Client: I have an antibody Fv designed against the PX domain of sorting nexin MVP1 from Yarrowia lipolytica.

Target: ADSVTLAIVPEREGMFLFRHVNYSISSVSGTDRITVIRRYSDFSWLQDYLLKKYCFRQVPLLPPKRLAVNGHYLSSDNYFLERRRRGLTRFINQVLRHPVLGQDEAVRTFVTLRNDIS

Starting design: VH: QVQLVQSGAEVKKPGSSVKVSCKASGGFSSVPLLHWVRQAPGQGLEWMGIILRFLGRTYYNQRFKGRVTITADESTSTAYMELSSLRSEDTAVYYCARFYLPWKSPYNKNVWGQGTLVTVSS VL: DIVMTQTPLSLSVTPGQPASISCRSSQSLQYTAGKNLLHWYLQKPGQSPQLLIYEASNRASGVPDRFSGSGSGTDFTLKISRVEAEDVGVYYCMQDLQILATFGQGTKLEIK

Co-folded model of the target and the binder:
């Protein structure tokens, strides 16, 4: 069965004001190990794409981009980031396991296409 | 089966811009990404850039120094490549293409447009 | 950029004879174990390029079995066991391991 694991990519040098969190998506097919890097907005684009294309299918939900606690947003602490990582993992695995969505060419590209240059 | 149909030949003056269209017949659903490649007369294939429709991202060959802009119109299932500040060496056939992707799928096919000749002459 | 170098750049072959084209990349094209993102295209006169071999060694649908590909890492070879008249054109290797895809210079195949 197709499934992937996500990890938060540690950031050593980042912009202090507009940081984003990168996730590595790792999949294994036989002896093949594939790792790609994605960020939350990439998952948002994928969900929007699937919603437009498959209007009669149940497209899985994304975790919230931010978590509000007591009227304040908690978007950068380790607890929130881990909860978001788990939610993104659930989202993409539900998509991959769906009998129609998991066969979509864009979904397969999302988990396999490396978009770095190095 | 998707086909990529490109706009017709164009003749342009140096310093102007050209915008080549590439329509996915039957819609964009099987074209989550699209490459642009050009070929000058008697020369080899040169990759220009890619649009990743499902991520909203574009990437360009730095050899063009920002002269290339690739866009897509979802409502018409048409991608565009615009090349600005044209020079005589930009005379070429311009192709849109979806290359073979690295996962195994019975529907993963390599598809090229028919090509668009752009001639830049003074 | 990954530089792709083809040899020879021109090849003149008697019909029925074999042909061999080499492609070398400046970096390994290994995507996963056993998969190299090196592809071979044929551009026949007046046509768009068409895929012959994908992932170094797999023939595309409809491609005759006289075409074969081999190699891994940085060194790849396209072979035609018996050249026929319809094989005339320019052969390109291409990598799409990186988003920035690159092509070899092309090898023009002609019939003597």
């Amino acid at each position: 069965a197709d499934s992937v694991t996500l990890a938060i990519v540690p950031e050593r040098e980042g912009m202090f004001l507009f940081r984003h969190v990168n996730y590595s998506i790792s999949s294994v097919s036989g002896t093949d190990r594939i790792t790609v890097i994605r960020r939350y907005s990439d998952f948002s684009w994928l969900q929007d794409y699937l919603l437009k294309k498959y209007c009669f299918r149940q497209v899985p939900l994304l975790p919230p981009k931010r978590l509000a606690v007591n009227g304040h947003y908690l978007s950068s602490d380790n607890y929130f980031l881990e909860r978001r990582r788990r939610g993104l993992t659930r989202f993409i695995n539900q998509v991959l396991r769906h009998p129609v969505l998991g066969q979509d060419e864009a979904v397969r590209t999302f988990v396999t296409l490396r978009n770095d240059i190095s | 089966q998707v086909q990529l149909v490109q706009s017709g030949a164009e003749v342009k003056k140096p310093g102007s811009s050209v915008k080549v269209s590439c329509k996915a017949s039957g819609g964009f659903s099987s074209v989550p990404l699209l490459h642009w490649v050009r070929q000058a007369p008697g020369q080899g294939l040169e990759w220009m850039g890619i649009i990743l429709r499902f991520l909203g991202r574009t990437y360009y060959n730095q050899r063009f120094k920002g002269r290339v802009t690739i866009t897509a119109d979802e409502s018409t299932s048409t991608a565009y490549m615009e090349l600005s500040s044209l020079r005589s060496e930009d005379t070429a056939v311009y192709y849109c293409a979806r290359f073979y992707l690295p996962w195994k799928s019975p529907y993963n096919k390599n598809v090229w447009g028919q090509g668009t000749l752009v001639t830049v002459s003074s | 950029d990954i530089v792709m170098t083809q040899t020879p750049l021109s090849l003149s072959v008697t019909p029925g004879q074999p042909a061999s084209i080499s492609c070398r990349s400046s970096q390994s094209l290994q995507y996963t174990a056993g998969k190299n993102l090196l592809h071979w295209y044929l551009q026949k006169p007046g046509q768009s390029p068409q895929l012959l071999i994908y992932e170094a060694s797999n023939r595309a649908s409809g491609v005759p079995d006289r075409f074969s590909g081999s190699g891994s890492g940085t060194d790849f070879t396209l072979k035609i066991s018996r050249v026929e008249a319809e094989d005339v054109g320019v052969y390109y290797c291409m990598q799409d391991l990186q988003i920035l895809a690159t092509f070899g210079q092309g090898t023009k195949l002609e019939i003597k």

How does it sit?

Consultant: All the structures and changes in binding I describe are predictions, with no measurement behind them. Numbering is sequential along each chain; binder residues are marked heavy or light, and all others are the target's.

In CDR-H2, heavy Phe54 and Leu55 lie against the target's helices around Phe110, while heavy Arg57 forms a salt bridge with target Asp42. Heavy Trp103 in CDR-H3 covers target Arg108, Thr109 and Thr112. Light Tyr31 in CDR-L1 reaches the target strand at Ile34, and light Ile99 in CDR-L3 rests on the target loop from Leu113 to Asn115.

Client: The first step pairs light Y31R with light T32S. What happens?

Consultant: The tyrosine touches target Ile34 and Arg114 and hydrogen-bonds to the Thr112 backbone; the threonine touches Ile34 and bonds to Asp32. The pair is expected to hurt, though with some doubt, so the start remains the running best. Arginine loses Arg114, perhaps through charge repulsion, and serine trades its contacts for a bond to the Arg33 backbone.

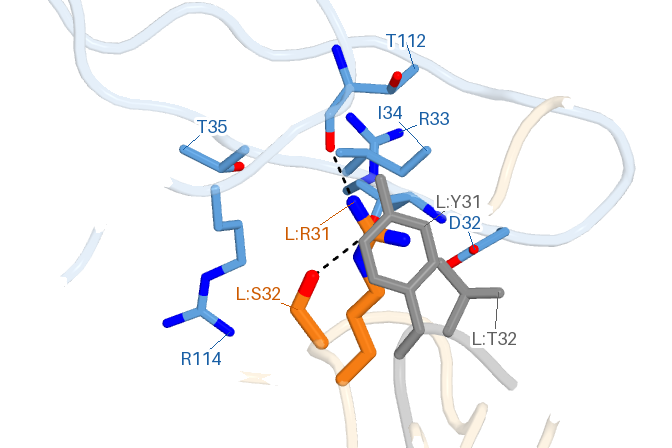
Light Y31R and T32S near target Asp32, Ile34 and Arg114, with old side chains gray, new ones orange and target residues blue. Here and below, any dashes link polar atoms that lie close in one sampled model; a bond that most other predictions lack is treated as absent in the text.

Client: What about heavy S30V with light Y31W?

Consultant: The serine only grazes target Glu105, while the tyrosine spans Ile34, Thr112 and Arg114. These mutations are predicted to be tolerated, without a gain, and are not kept. Tryptophan lies against Ile34 and Thr112, suggesting that another aromatic ring can serve here.

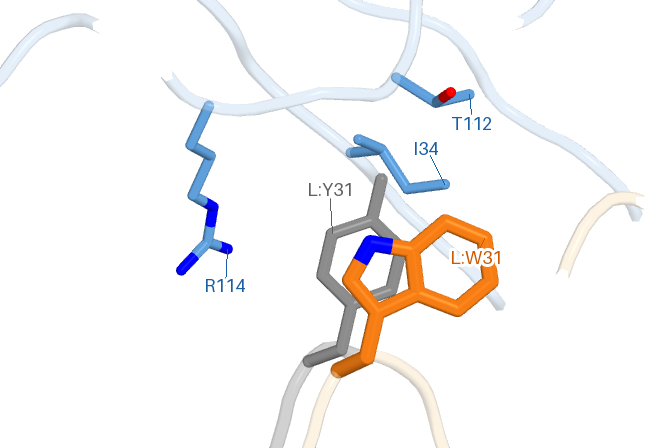
Light Y31W beside target Ile34, Thr112 and Arg114.

Client: And heavy P32L with heavy P102R?

Consultant: Heavy Pro32 in CDR-H1 sits against target Glu105 and Ala106; heavy Pro102 in CDR-H3 has no lasting contact. No real change is expected, so both prolines stay. Leucine covers the same residues and arginine merely brushes Thr112 and Leu113, apparently adding little.

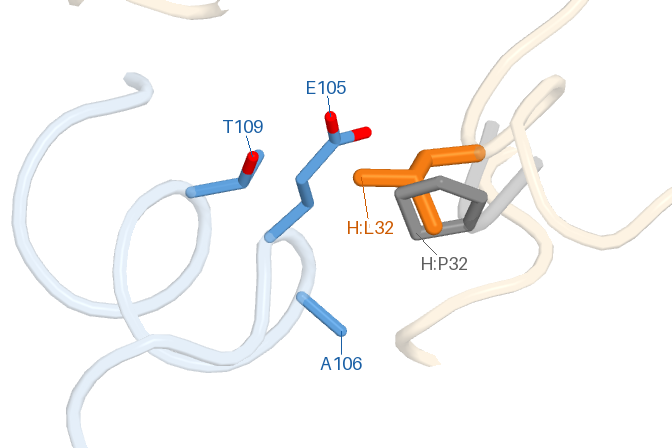
Heavy P32L beside target Glu105, Ala106 and Thr109.

Client: How do heavy R98K and light K35H fare?

Consultant: The arginine in CDR-H3 skims target Glu105, and the lysine in CDR-L1 skims Asp32. The step is predicted to be neutral and is set aside. Histidine hydrogen-bonds to Asp32, but such a bond may do little more than replace one with water.

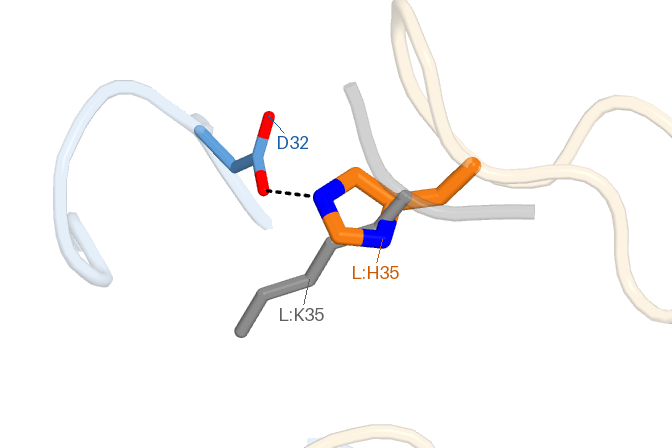
Light K35H beside target Asp32.

Client: Suppose we make heavy R57Q and light I99Q.

Consultant: The arginine pairs with target Asp42, though close to the like charge of Arg39, and the isoleucine lies along Leu113 to Asn115. This is predicted to be damaging and is dropped. Heavy Gln57 bonds to target Asn115 and light Gln99 to the target's Arg114 backbone. Those bonds probably fail to repay the lost salt bridge and nonpolar packing, though neither mutation can be blamed alone.

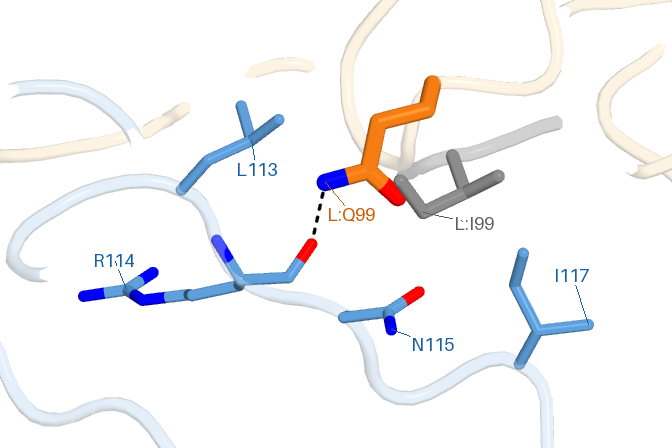
Light I99Q beside target Leu113, Arg114 and Asn115.

Client: What does heavy G56F do?

Consultant: This CDR-H2 glycine hardly reaches target Trp45. The mutation is expected neither to help nor to hurt, leaving the start in place. Phenylalanine settles against Trp45, so there seems to be room for a ring but little reward.

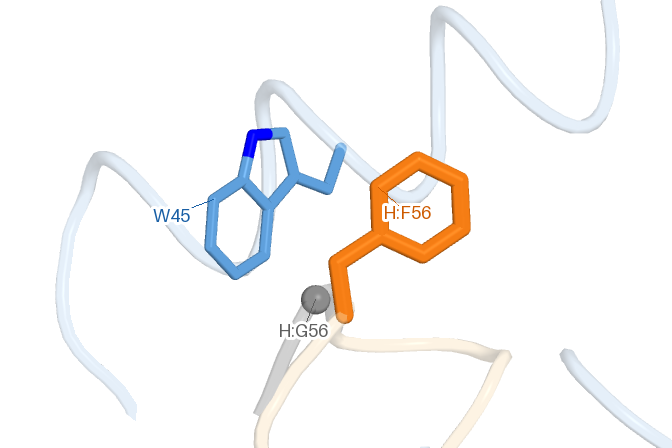
Heavy G56F beside target Trp45.

Client: And heavy P102R with heavy W103Y?

Consultant: The proline has no stable partner, and the tryptophan covers target Arg108, Thr109 and Thr112. The pair is predicted to be tolerated, no more, and is not carried forward. Tyrosine touches Glu105 and Arg108 and bonds to Thr109 and the Glu105 backbone, plausibly making up for its smaller ring. Arginine stays peripheral.

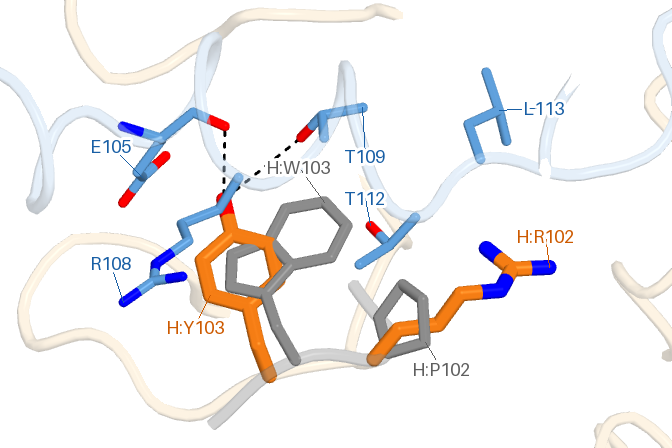
Heavy W103Y and P102R near target Glu105, Arg108, Thr109 and Thr112.

Client: What about heavy L55M?

Consultant: The leucine rests on target Asp42 and Phe110. This mutation is expected to help greatly, and it gives the new running best. Methionine keeps both contacts and reaches Arg38 on a strand. Next door, heavy Phe54 gains packing against target Leu46 and Tyr49, plus a backbone hydrogen bond with Leu46. The longer, unbranched side chain probably lets CDR-H2 seat more closely.

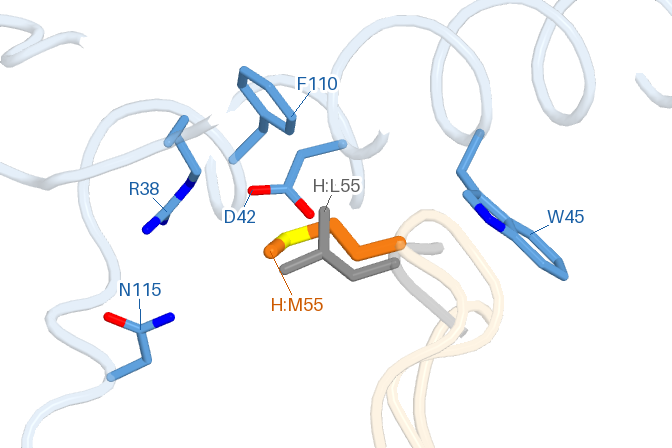
Heavy L55M among target Arg38, Asp42, Trp45 and Phe110.

Client: From there, what does heavy W103Q do?

Consultant: The tryptophan now touches target Arg108 and Thr112. Predicted binding is about level, so tryptophan stays. Glutamine lies against Ile34 and Thr112, and heavy Lys104 gains a salt bridge to target Asp2. An aromatic ring appears optional here.

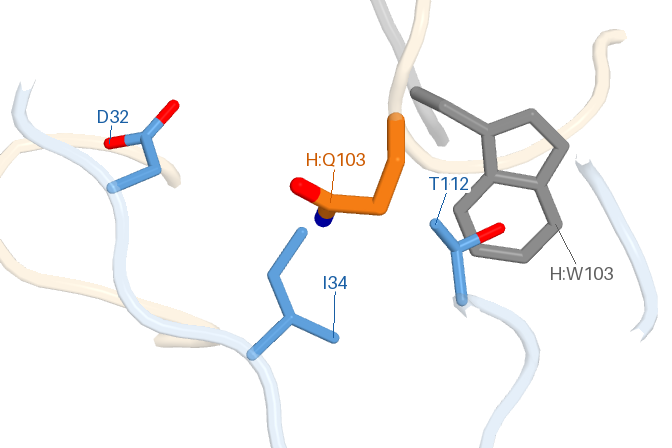
Heavy W103Q near target Asp32, Ile34 and Thr112, with the old binder laid onto the new pose.

Client: And heavy M55L with heavy W103F?

Consultant: The methionine contacts target Arg38, Asp42 and Phe110, and the tryptophan Arg108 and Thr112. The step is predicted to be severely damaging and is rejected. Phenylalanine keeps those tryptophan contacts and adds Thr109, but leucine loses Arg38, and heavy Ser29 lets go of target Lys53. Given the effect of heavy L55M alone, its reversal is the likely cause.

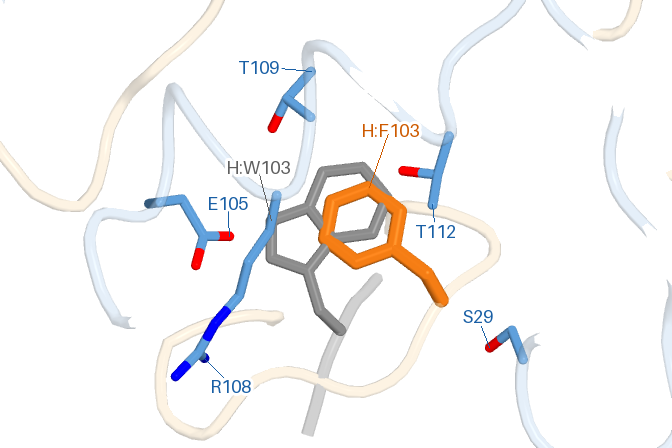
Heavy W103F beside target Arg108, Thr109 and Thr112.

Client: What if heavy M55L comes with heavy S29F?

Consultant: Heavy Ser29 in CDR-H1 touches target Lys53 and bonds through its backbone to Tyr49 and Lys53; the methionine sits as before. Together the mutations are expected to hurt, and neither is kept. Phenylalanine spreads over Tyr49, Lys52 and Lys53, but leucine again misses Arg38, and heavy Phe54 loses its packing with target Leu46. The added surface apparently cannot offset a looser CDR-H2.

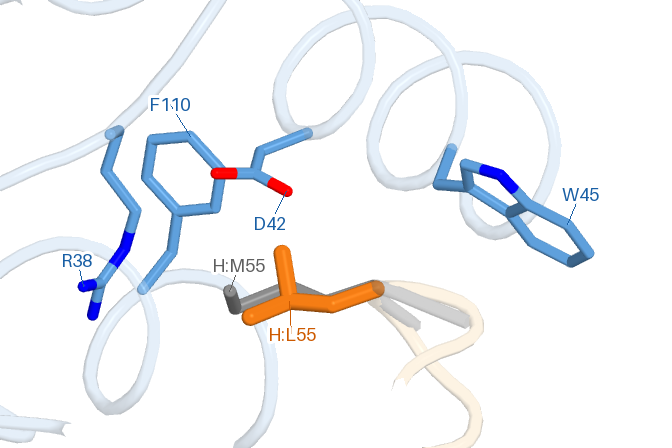
Heavy M55L among target Arg38, Asp42, Trp45 and Phe110.

Client: How about heavy K104R with light Q98N?

Consultant: The lysine in CDR-H3 has no persistent contact, and the glutamine in CDR-L3 just brushes target Ser118. The pair is predicted to be advantageous and joins the running best. Arginine finds no steady partner either, and asparagine only grazes Arg114 and Asp116, so the contacts do not explain the gain.

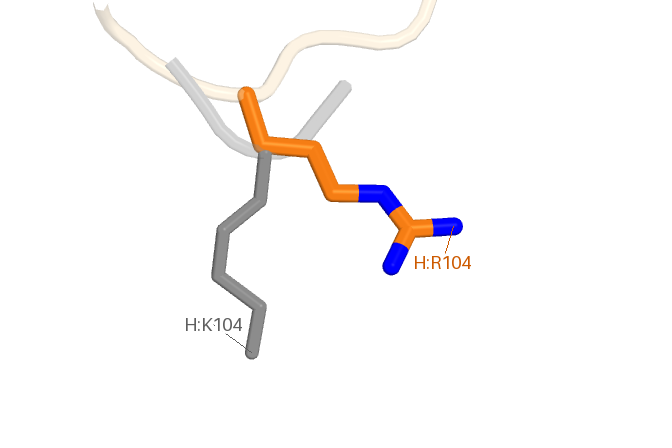
Heavy K104R, with no target residue close enough to be drawn.

Client: What comes of heavy S29Q?

Consultant: The serine still touches target Lys53, with backbone bonds to Tyr49 and Lys53. Binding is expected to stay much the same, and the running best stands. Glutamine preserves those contacts, probably because backbone bonds ask little of the side chain.

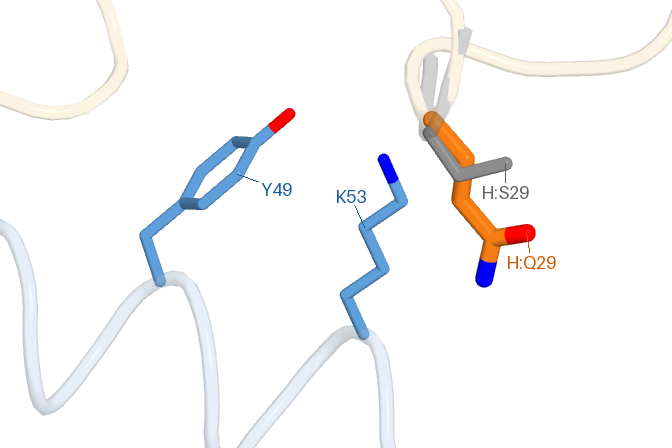
Heavy S29Q beside target Tyr49 and Lys53.

Client: And heavy F54V with light T32Y?

Consultant: The phenylalanine nestles among target Leu46, Tyr49, Ala106, Thr109 and Phe110, while the threonine touches Asp32 and Ile34. This step is expected to hurt badly and is discarded. The pose shifts: valine picks up Trp45 but loses Leu46 and Tyr49, and tyrosine exchanges Asp32 for target Ser29. Valine is probably too short to span the helices, although the bulky tyrosine may contribute.

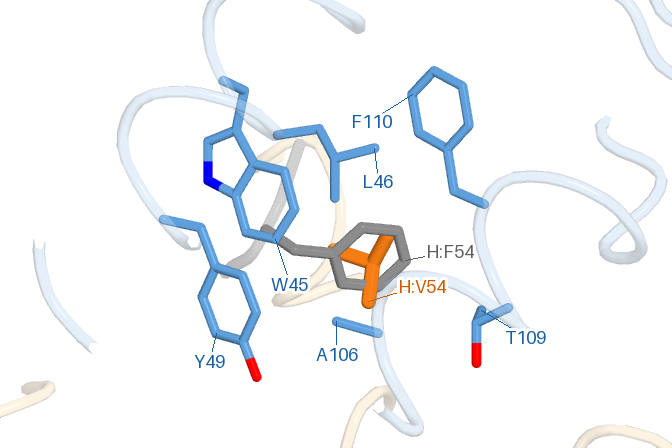
Heavy F54V among target Trp45, Leu46, Tyr49 and Phe110.

Client: What about heavy S29D with light I99Y?

Consultant: The serine holds target Tyr49 and Lys53, and the isoleucine now lies on Leu113, Asn115 and Ile117. The prediction is that the pair is damaging, so it is left out. Both new residues retain those contacts, and tyrosine adds a bond to Asn115. Elsewhere, heavy Leu52 loses target Leu113 and heavy Trp103 loses target Thr112, so the cost may be indirect, but the cause is unclear.

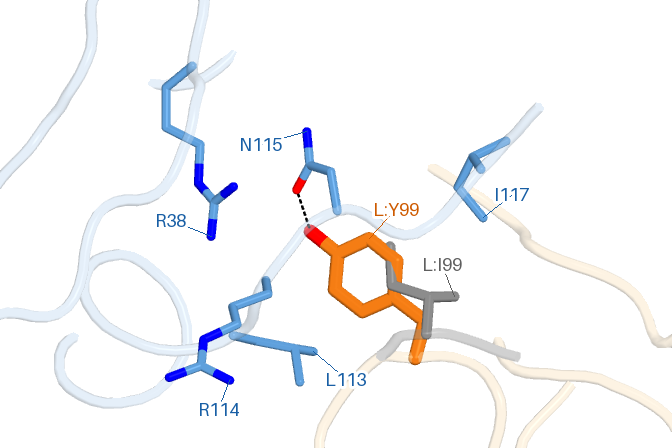
Light I99Y beside target Leu113, Asn115 and Ile117.

Client: How does heavy W103F do alone?

Consultant: In the running best, the tryptophan rests on target Thr112. The swap is predicted to be tolerated, with no benefit, and is not adopted. Phenylalanine lies along Glu105, Arg108 and Thr109 instead. This position seems adaptable, which supports blaming heavy M55L when the two came together.

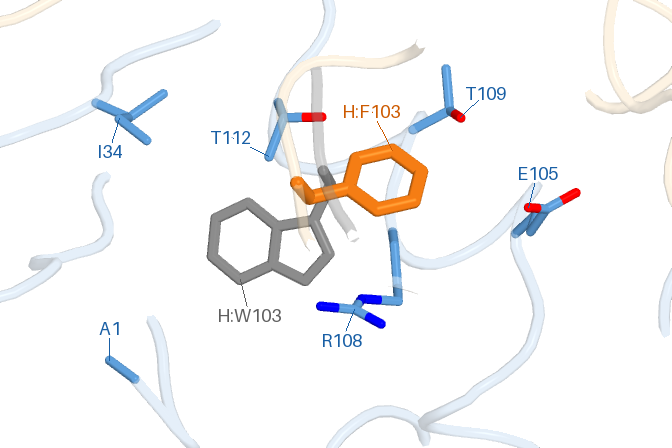
Heavy W103F near target Glu105, Arg108, Thr109 and Thr112.

Client: And light Y31D?

Consultant: The tyrosine lies against target Ile34 and Arg114 and bonds to the Thr112 backbone. Replacing it this way is predicted to be highly damaging, so tyrosine stays. Aspartate makes no lasting contact, the pose shifts, and even heavy Ser29 loses target Tyr49 and Lys53. A short, charged side chain presumably cannot replace a ring against nonpolar Ile34.

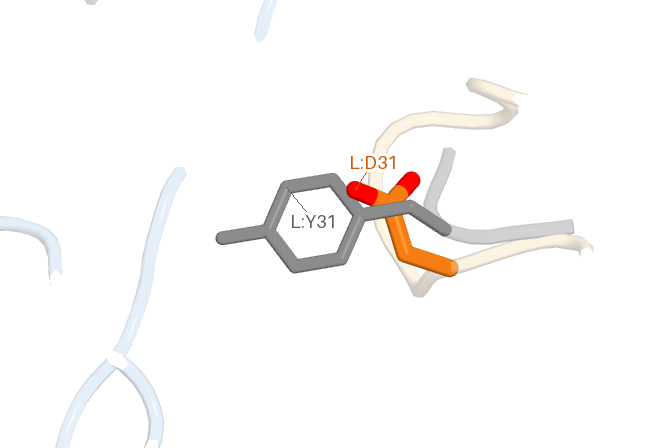
Light Y31D, with the old binder laid onto the new pose and no target residue near enough to draw.

Client: What about heavy S29Y with heavy P32E?

Consultant: The serine has its backbone bonds to target Tyr49 and Lys53, and the proline touches Glu105 and Ala106. The pair is expected to help slightly and is carried forward. Tyrosine has no steady contact, while glutamate lies against Tyr49. Removing proline may let CDR-H1 resettle, but the contacts offer no clear explanation, and neither mutation can be credited separately.

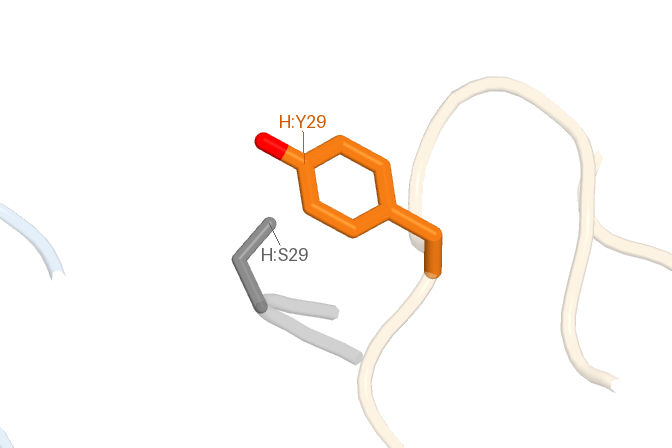
Heavy S29Y, with the old binder laid onto the new pose and no target residue within drawing range.

Client: Which design is best overall?

Consultant: The one carrying heavy S29Y, P32E, L55M and K104R with light Q98N. It is predicted to bind far better than the start, and its interface is modelled with confidence.

Final design: VH: QVQLVQSGAEVKKPGSSVKVSCKASGGFYSVELLHWVRQAPGQGLEWMGIILRFMGRTYYNQRFKGRVTITADESTSTAYMELSSLRSEDTAVYYCARFYLPWRSPYNKNVWGQGTLVTVSS VL: DIVMTQTPLSLSVTPGQPASISCRSSQSLQYTAGKNLLHWYLQKPGQSPQLLIYEASNRASGVPDRFSGSGSGTDFTLKISRVEAEDVGVYYCMQDLNILATFGQGTKLEIK

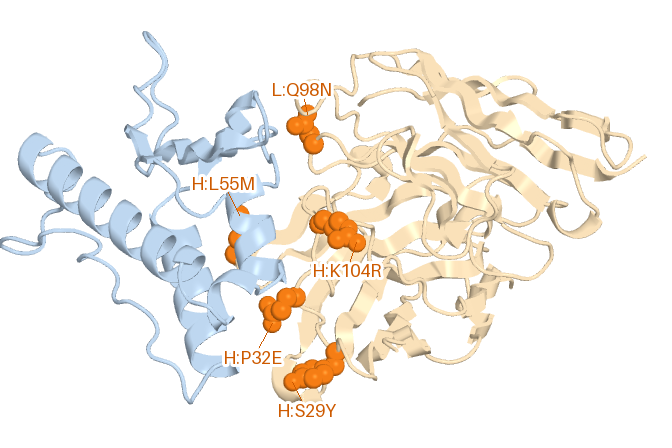
The whole final complex, with the target pale blue, the binder pale orange and side chains that differ from the start as orange spheres.

Client: So what does this target want from a binder?

Consultant: The predictions favor a closely seated CDR-H2. The clearest preference is for flexible methionine over leucine at heavy 55, reaching target Arg38, Asp42 and Phe110. Beside it, they appear to favor a large ring at heavy 54 against the helices, though that evidence comes from a paired step. Light 31 does best with an aromatic residue against target Ile34 and Thr112.

They also favor keeping heavy Arg57 for its salt bridge to target Asp42, and nonpolar light Ile99 along the target loop from Leu113 to Ile117, again on paired evidence. Heavy 103 is permissive, accepting tyrosine, phenylalanine or glutamine. Heavy K104R with light Q98N, and heavy S29Y with P32E, are supported only as pairs.

The changes to avoid are a return to leucine at heavy 55, aspartate and probably arginine at light 31, and probably a small side chain at heavy 54. An extra hydrogen bond or ring at the edge, as at light 35 or heavy 56, is not by itself expected to help.